# A nanobody against a ribosome hibernation promoting factor

The target is a ribosome hibernation promoting factor from unclassified Candidatus Melainabacteria, possibly just one domain of it: MKITIEGKNIELTKALKDYVSEKLTRLQNHYEHIIKGHEVKVKLSVAKNPRITNNNITEVTIFLDGKIIRSEQASEDMYASIDLVADKLDRQIQKYKSKVYRSYQHKERPHPNPELSSKLIDSENGKVAYAEGKIIKSKKFKIHPMAPEEAADQLDLIEHDFYVFINSKTSSINTIYRRKDGNYGLIEPQV

The starting binder is a nanobody (VHH): DVQLQESGGGLVQAGGSLRLSCAASGSLSSFFYVGWWRQAPGKEREFVARILKDGDTGLADSVKGRFTISIDSAENTLALQMNRLKPEDTAVYYCFATSADKYWGQGTQVTVSS

Modelled complex:
Amino acid sequence: MKITIEGKNIELTKALKDYVSEKLTRLQNHYEHIIKGHEVKVKLSVAKNPRITNNNITEVTIFLDGKIIRSEQASEDMYASIDLVADKLDRQIQKYKSKVYRSYQHKERPHPNPELSSKLIDSENGKVAYAEGKIIKSKKFKIHPMAPEEAADQLDLIEHDFYVFINSKTSSINTIYRRKDGNYGLIEPQV
Amino acid sequence: DVQLQESGGGLVQAGGSLRLSCAASGSLSSFFYVGWWRQAPGKEREFVARILKDGDTGLADSVKGRFTISIDSAENTLALQMNRLKPEDTAVYYCFATSADKYWGQGTQVTVSS
Repeated sequence: MKITIEGKNIELTKALKDYVSEKLTRLQNHYEHIIKGHEVKVKLSVAKNPRITNNNITEVTIFLDGKIIRSEQASEDMYASIDLVADKLDRQIQKYKSKVYRSYQHKERPHPNPELSSKLIDSENGKVAYAEGKIIKSKKFKIHPMAPEEAADQLDLIEHDFYVFINSKTSSINTIYRRKDGNYGLIEPQV
Repeated sequence: DVQLQESGGGLVQAGGSLRLSCAASGSLSSFFYVGWWRQAPGKEREFVARILKDGDTGLADSVKGRFTISIDSAENTLALQMNRLKPEDTAVYYCFATSADKYWGQGTQVTVSS
């Protein structure tokens, strides 16, 4: 990945360049087969219009073979804008990857599991181009011990449909989700 | 891996002060920067303040002059001193630490009554 960084109305400090490079290198490592060796242009700018509150703007353009992935995010701090762009690019590259690699098949398929457990695997119910529920994303993340009530509070505070945690009372991995009626459901897998 | 735990939230009258703390299981100085974001009901999470390894700080314009961010290296804690609080400061406040990956705390509620 070849990174070019330019600034407008801002001093390009070593800290800014290093942070941008750190975030983009993480994206390259995660999406190596898609963006490795491609050109990436970064523009860091500060808008001088005093009416603009979110005046720290990060724009990133990734030049793929015949395609462009571009994101622009703004906030009151340039490091925050870089974080926002990196998050947006992660989502955009994943969408691009899904279009390019739709025909790839995984050797293992989702199994019939206890009804609630099988719904936590990212499976598709409809008839898509491949007519099979495929695992198209795998994430690794740390989970934290807490009571189910605390996990419900956390679910309300984040942009997710469910929250995976360690139930502090049982030491088991549980999932909490929001029901259509506004209450919460708790999934307690058995092993 | 780093776990972050916020404390110090609560209910306060307008014009009052609160001090938020964030304890980390790993050294805060190992991150590129650490900081605070907040999320009011029905709004997107917004930037509040951050501090770099070298001590350089950045604050949102809405909190400049009222909030101070600092690191206590001896206690390995990140602090947010919030003075002259306004009802608009009511939100869940999240500690975060970042380098290649981001780590978030669970959040602490701050409620400012008029």

Both chains are numbered sequentially, so nanobody positions follow no antibody scheme. Nothing here is measured: every structure and outcome is a computed prediction.

## The site

The nanobody covers two helical stretches of the target, one carrying Y19, E22, K23 and R26, the other Y79, A80, D83 and L84, along with the loop residues E76 and D77. CDR3 runs mainly along the first, CDR2 and the framework meet the second and the loop, and CDR1 spans both helices.

Each variant is compared with the baseline, the highest-ranking design up to that point.

## The CDR3 loop

A100Y ranks lower than the starting design. The binder's alanine sits against target E22 and R26, with its backbone hydrogen-bonded to E22, whereas tyrosine only grazes this patch. Binder F32 also loses contact with target D18, and binder T98 its hydrogen bond to target Y19. The ring is probably too large to let the loop settle.

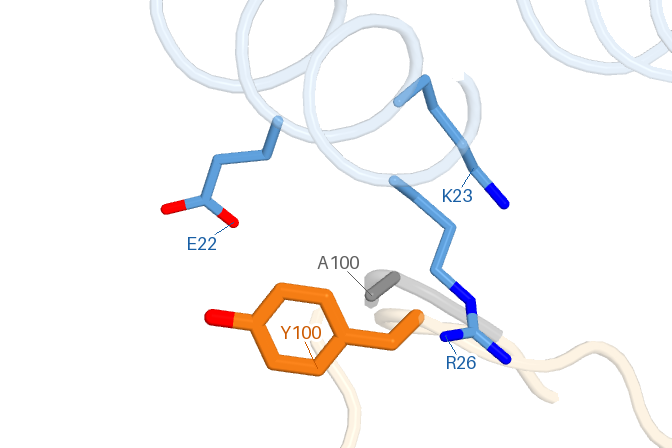
A100Y beside target E22, K23 and R26, with the old side chain in gray, the new one in orange and target residues in blue. The close-ups each come from a single predicted structure, whose polar contacts are dashed; only those that persist from model to model count as bonds in the text.

K102S is a predicted gain and becomes the baseline. The binder gives up a salt bridge to target D87 and acquires a hydrogen bond from serine to target K23. An exposed salt bridge is often worth little, and a small neutral side chain may be a better neighbour for K23 than another positive charge.

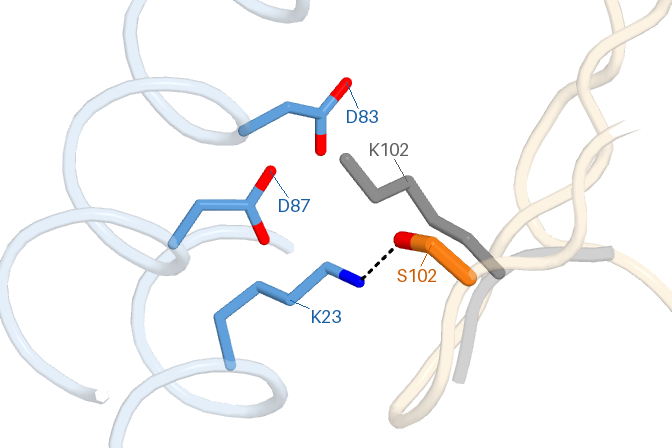
K102S with target K23, D83 and D87.

S99Y is predicted to diminish binding. The serine's backbone hydrogen-bonds to target K23, but the tyrosine makes only glancing contact with Y19, E22 and K23, and binder A100 loses its backbone bond to E22. Bulk again seems to interfere with the loop's close approach.

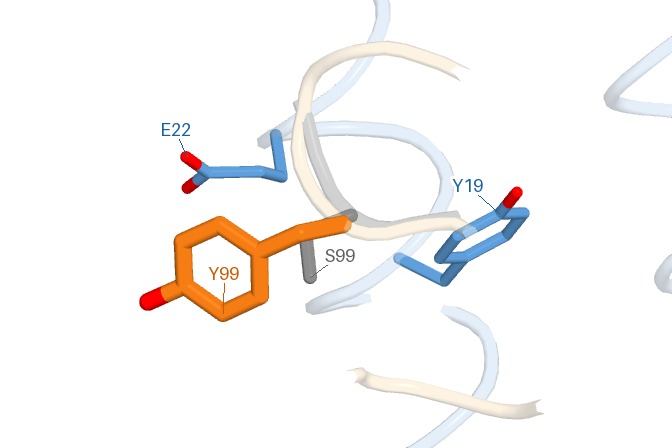
S99Y with target Y19 and E22.

A100Y, now on the serine-102 baseline, is a large predicted loss. Here the alanine's backbone bonds to both target E22 and K23, and with tyrosine the binder cannot be placed reliably at all. Both baselines thus prefer the small residue.

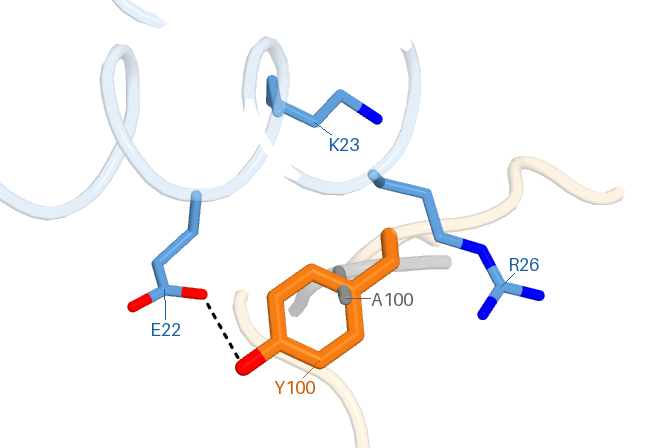
A100Y with target E22, K23 and R26.

## The salt bridges of CDR2 and CDR3

R50K ranks about level with the baseline and is not kept. In CDR2, the arginine forms a salt bridge with target D77 and lies against Y79. Lysine preserves the bridge but leaves Y79, and binder A100 loses its backbone bond to target K23. In this setting, the positive charge appears to be enough.

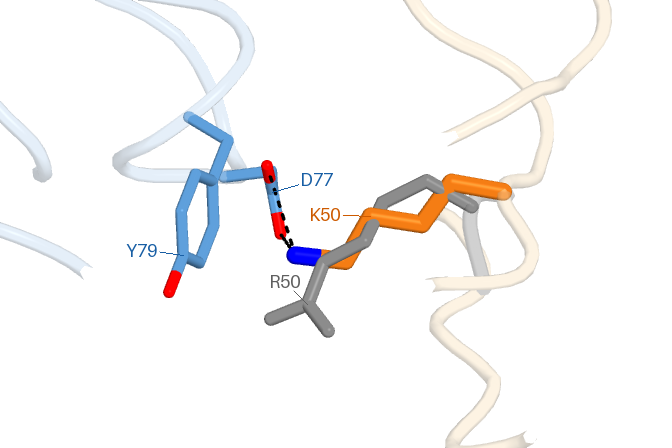
R50K with target D77 and Y79.

With R50N, the predicted effect is strongly negative, and the binder's position becomes uncertain. Asparagine is short and neutral, so it cannot replace the salt bridge to target D77 and probably falls short of Y79.

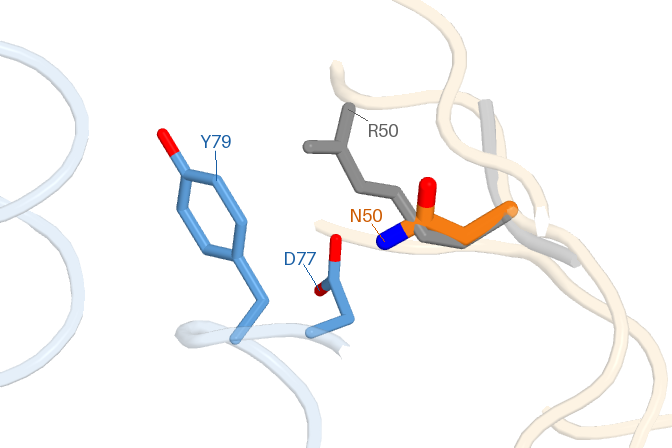
R50N, superimposed on the baseline's pose, with target D77 and Y79.

D101V is a poorer predicted binder. Valine still touches target R26 but cannot form the aspartate's salt bridge with it, and the backbone bond from binder A100 to target K23 also goes. R26 seems to want an opposite charge as well as a surface to lean on.

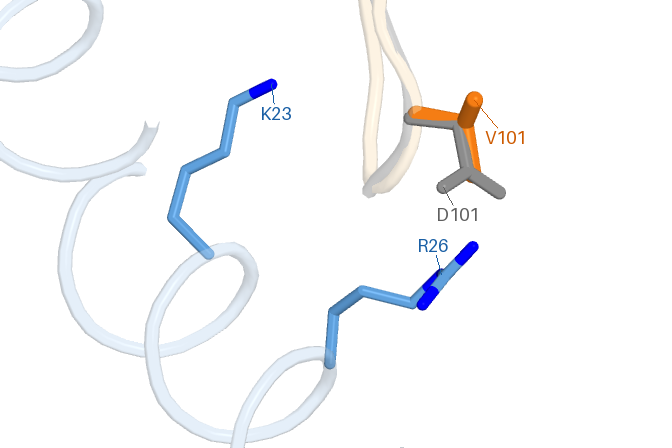
D101V with target K23 and R26.

## CDR1 and CDR2 around the target's tyrosines

F32L+R50Y ranks far lower, with no dependable binding geometry. In the baseline, binder F32 rests against target A15, Y19 and Y79. Leucine offers less surface there, while tyrosine at 50 removes the charge facing D77. Either change could be responsible.

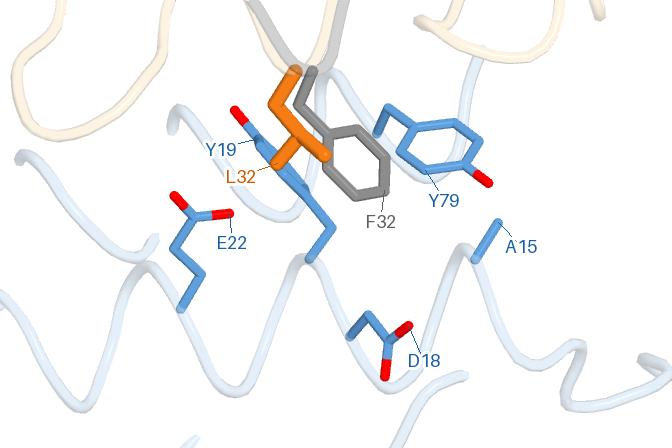
F32L, from the F32L+R50Y variant superimposed on the baseline's pose, with target A15, D18, Y19, E22 and Y79.

For R50L+D101S the predicted loss is also large, and no well-defined complex emerges. The pair removes the binder's charged partners for both target D77 and R26. That fits the earlier neutral replacements at each position, though their shares cannot be separated here.

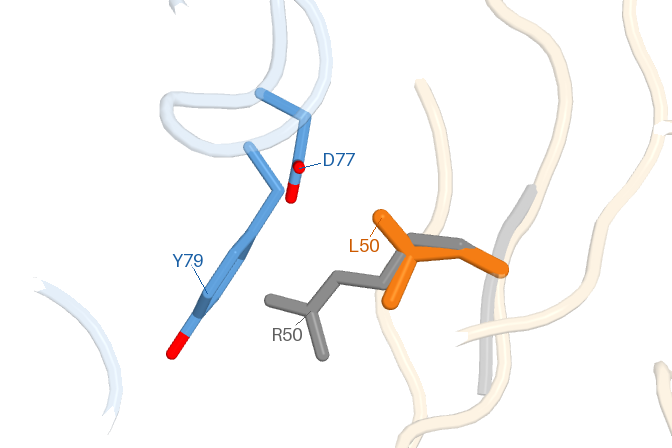
R50L, from the R50L+D101S variant superimposed on the baseline's pose, with target D77 and Y79.

F32L+L52V is a much poorer predicted binder, again without a reliable placement. Both changes shrink binder side chains that touch target Y79, this time with the charged residues intact. Thinner hydrophobic cover is a plausible cause, but neither change is tested alone.

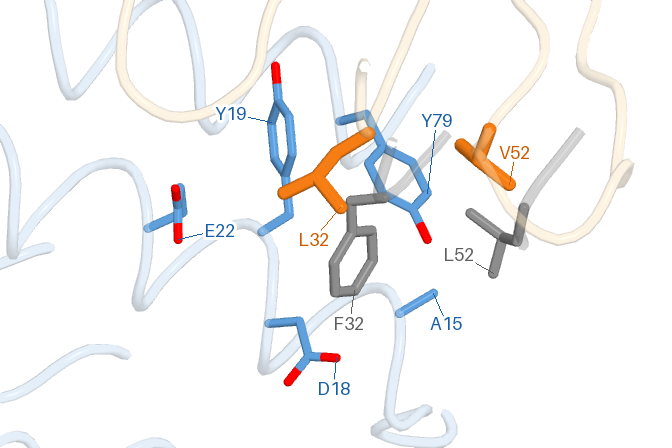
F32L+L52V with target A15, D18, Y19, E22 and Y79.

Y33K+D101S is predicted to diminish binding sharply and leaves the docking unresolved. Binder Y33 contacts target Y19 and Y79 and hydrogen-bonds to D83. Lysine might pair with D83, but it brings a charge next to the two rings, while serine at 101 forfeits the bridge to R26. The loss belongs to the pair.

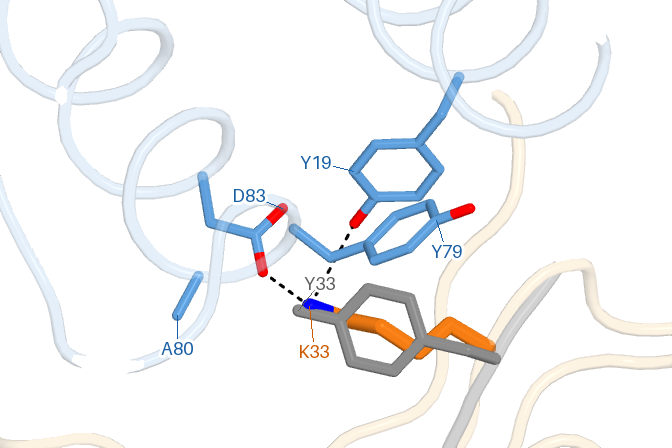
Y33K, from the Y33K+D101S variant, with target Y19, Y79, A80 and D83.

Y33F alone ranks far below the baseline, and its binding mode is uncertain. It removes only the hydroxyl that bonds to target D83. One reading is that, on this baseline, a ring reaching so close to the acid needs a polar tip, but without a trustworthy structure that remains a guess.

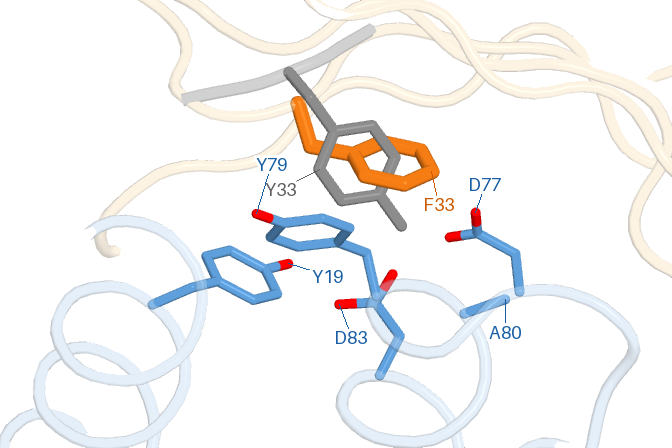
Y33F, superimposed on the baseline's pose, with target Y19, D77, Y79, A80 and D83.

## The surface from D83 to D77

F96H ranks higher and joins K102S in the baseline. At the base of CDR3, the phenylalanine presses against target D83, whereas histidine hardly reaches it. Binder F32 also loses contact with target Y79. The contacts alone do not explain the gain, though withdrawing a nonpolar ring from a carboxylate may make the acid less costly to bury.

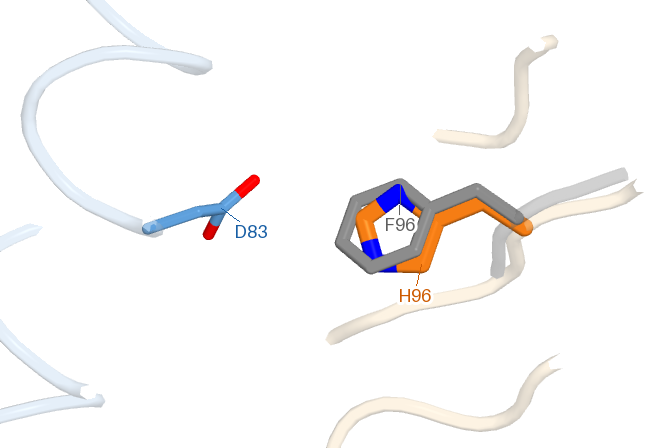
F96H with target D83.

Y33I+T98S is predicted to boost binding, and both changes are carried forward. Isoleucine keeps the contacts with target Y19 and Y79 without bonding to D83. Serine keeps the threonine's hydrogen bonds to target Y19 and K23 while shedding its nonpolar contact with Y19. Binder A100 loses its backbone bonds to E22 and K23.

So neither the D83 bond nor those backbone bonds are indispensable. A shorter residue at 33 may cover the tyrosines without crowding D83, as phenylalanine perhaps did. But position 96 now differs too, no new contact accounts for the gain, and neither change can be credited alone.

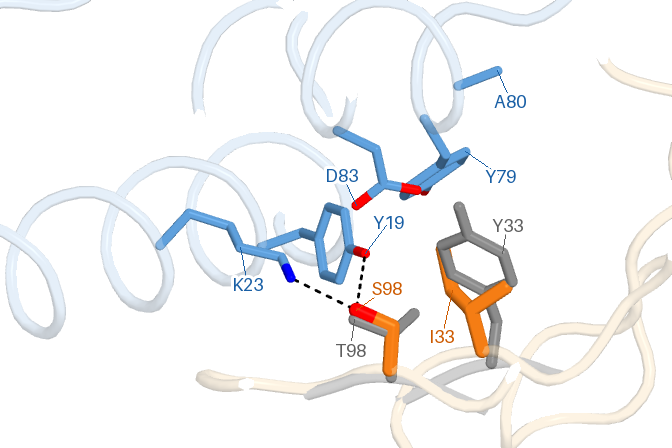
Y33I+T98S with target Y19, K23, Y79, A80 and D83.

R50K on this baseline has a strongly negative predicted effect. As before, lysine keeps the salt bridge to target D77 and loses Y79, but now the nanobody also moves on the target. With binder Y33 replaced and F32 no longer touching Y79, arginine's flat guanidinium group may matter more in holding that ring. A change that is neutral on one baseline need not be neutral on another.

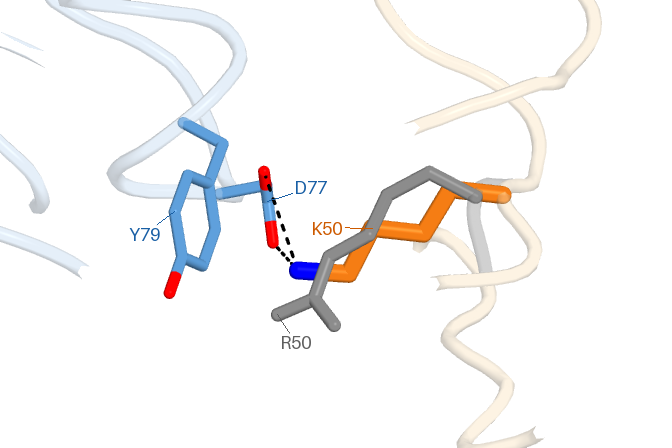
R50K with target D77 and Y79.

## The complex

The best design carries Y33I+F96H+T98S+K102S. It ranks far higher than the start, and its interface is predicted with confidence.

Its sequence is: DVQLQESGGGLVQAGGSLRLSCAASGSLSSFFIVGWWRQAPGKEREFVARILKDGDTGLADSVKGRFTISIDSAENTLALQMNRLKPEDTAVYYCHASSADSYWGQGTQVTVSS

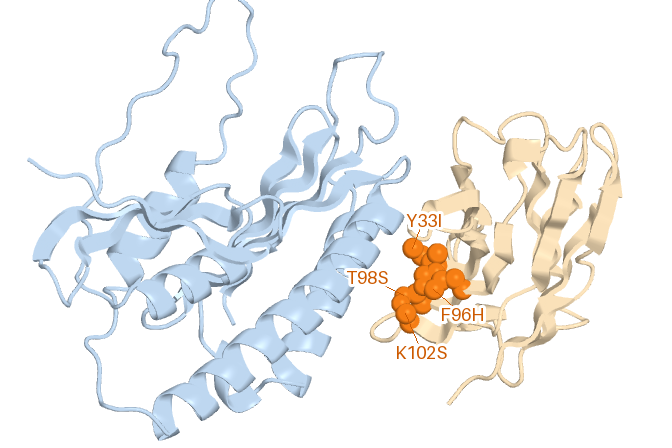
The whole final complex, with the target in pale blue, the binder in pale orange and the side chains that differ from the start as orange spheres.

## What this target wants

The predictions favor complementary charges at two places: binder R50 against target D77, and binder D101 against target R26. Arginine is the safer choice at 50, probably because it also covers Y79. Every variant that neutralizes either position ranks lower.

Around target Y19 and Y79, the favored surface is hydrophobic, supplied by binder F32, I33 and L52. Isoleucine at 33 is supported only in company with H96 and S98. Framework W37 and F47 cover target A80, L84 and D77, although neither is varied.

Along target E22, K23 and R26, the predictions favor a compact CDR3, with serines at 98, 99 and 102 hydrogen-bonding to K23 and alanine at 100. Near D83, histidine at 96 is preferred to phenylalanine. They argue against tyrosine at 99 or 100, phenylalanine at 33 on the baseline tested, and shrinking 32 and 52 together.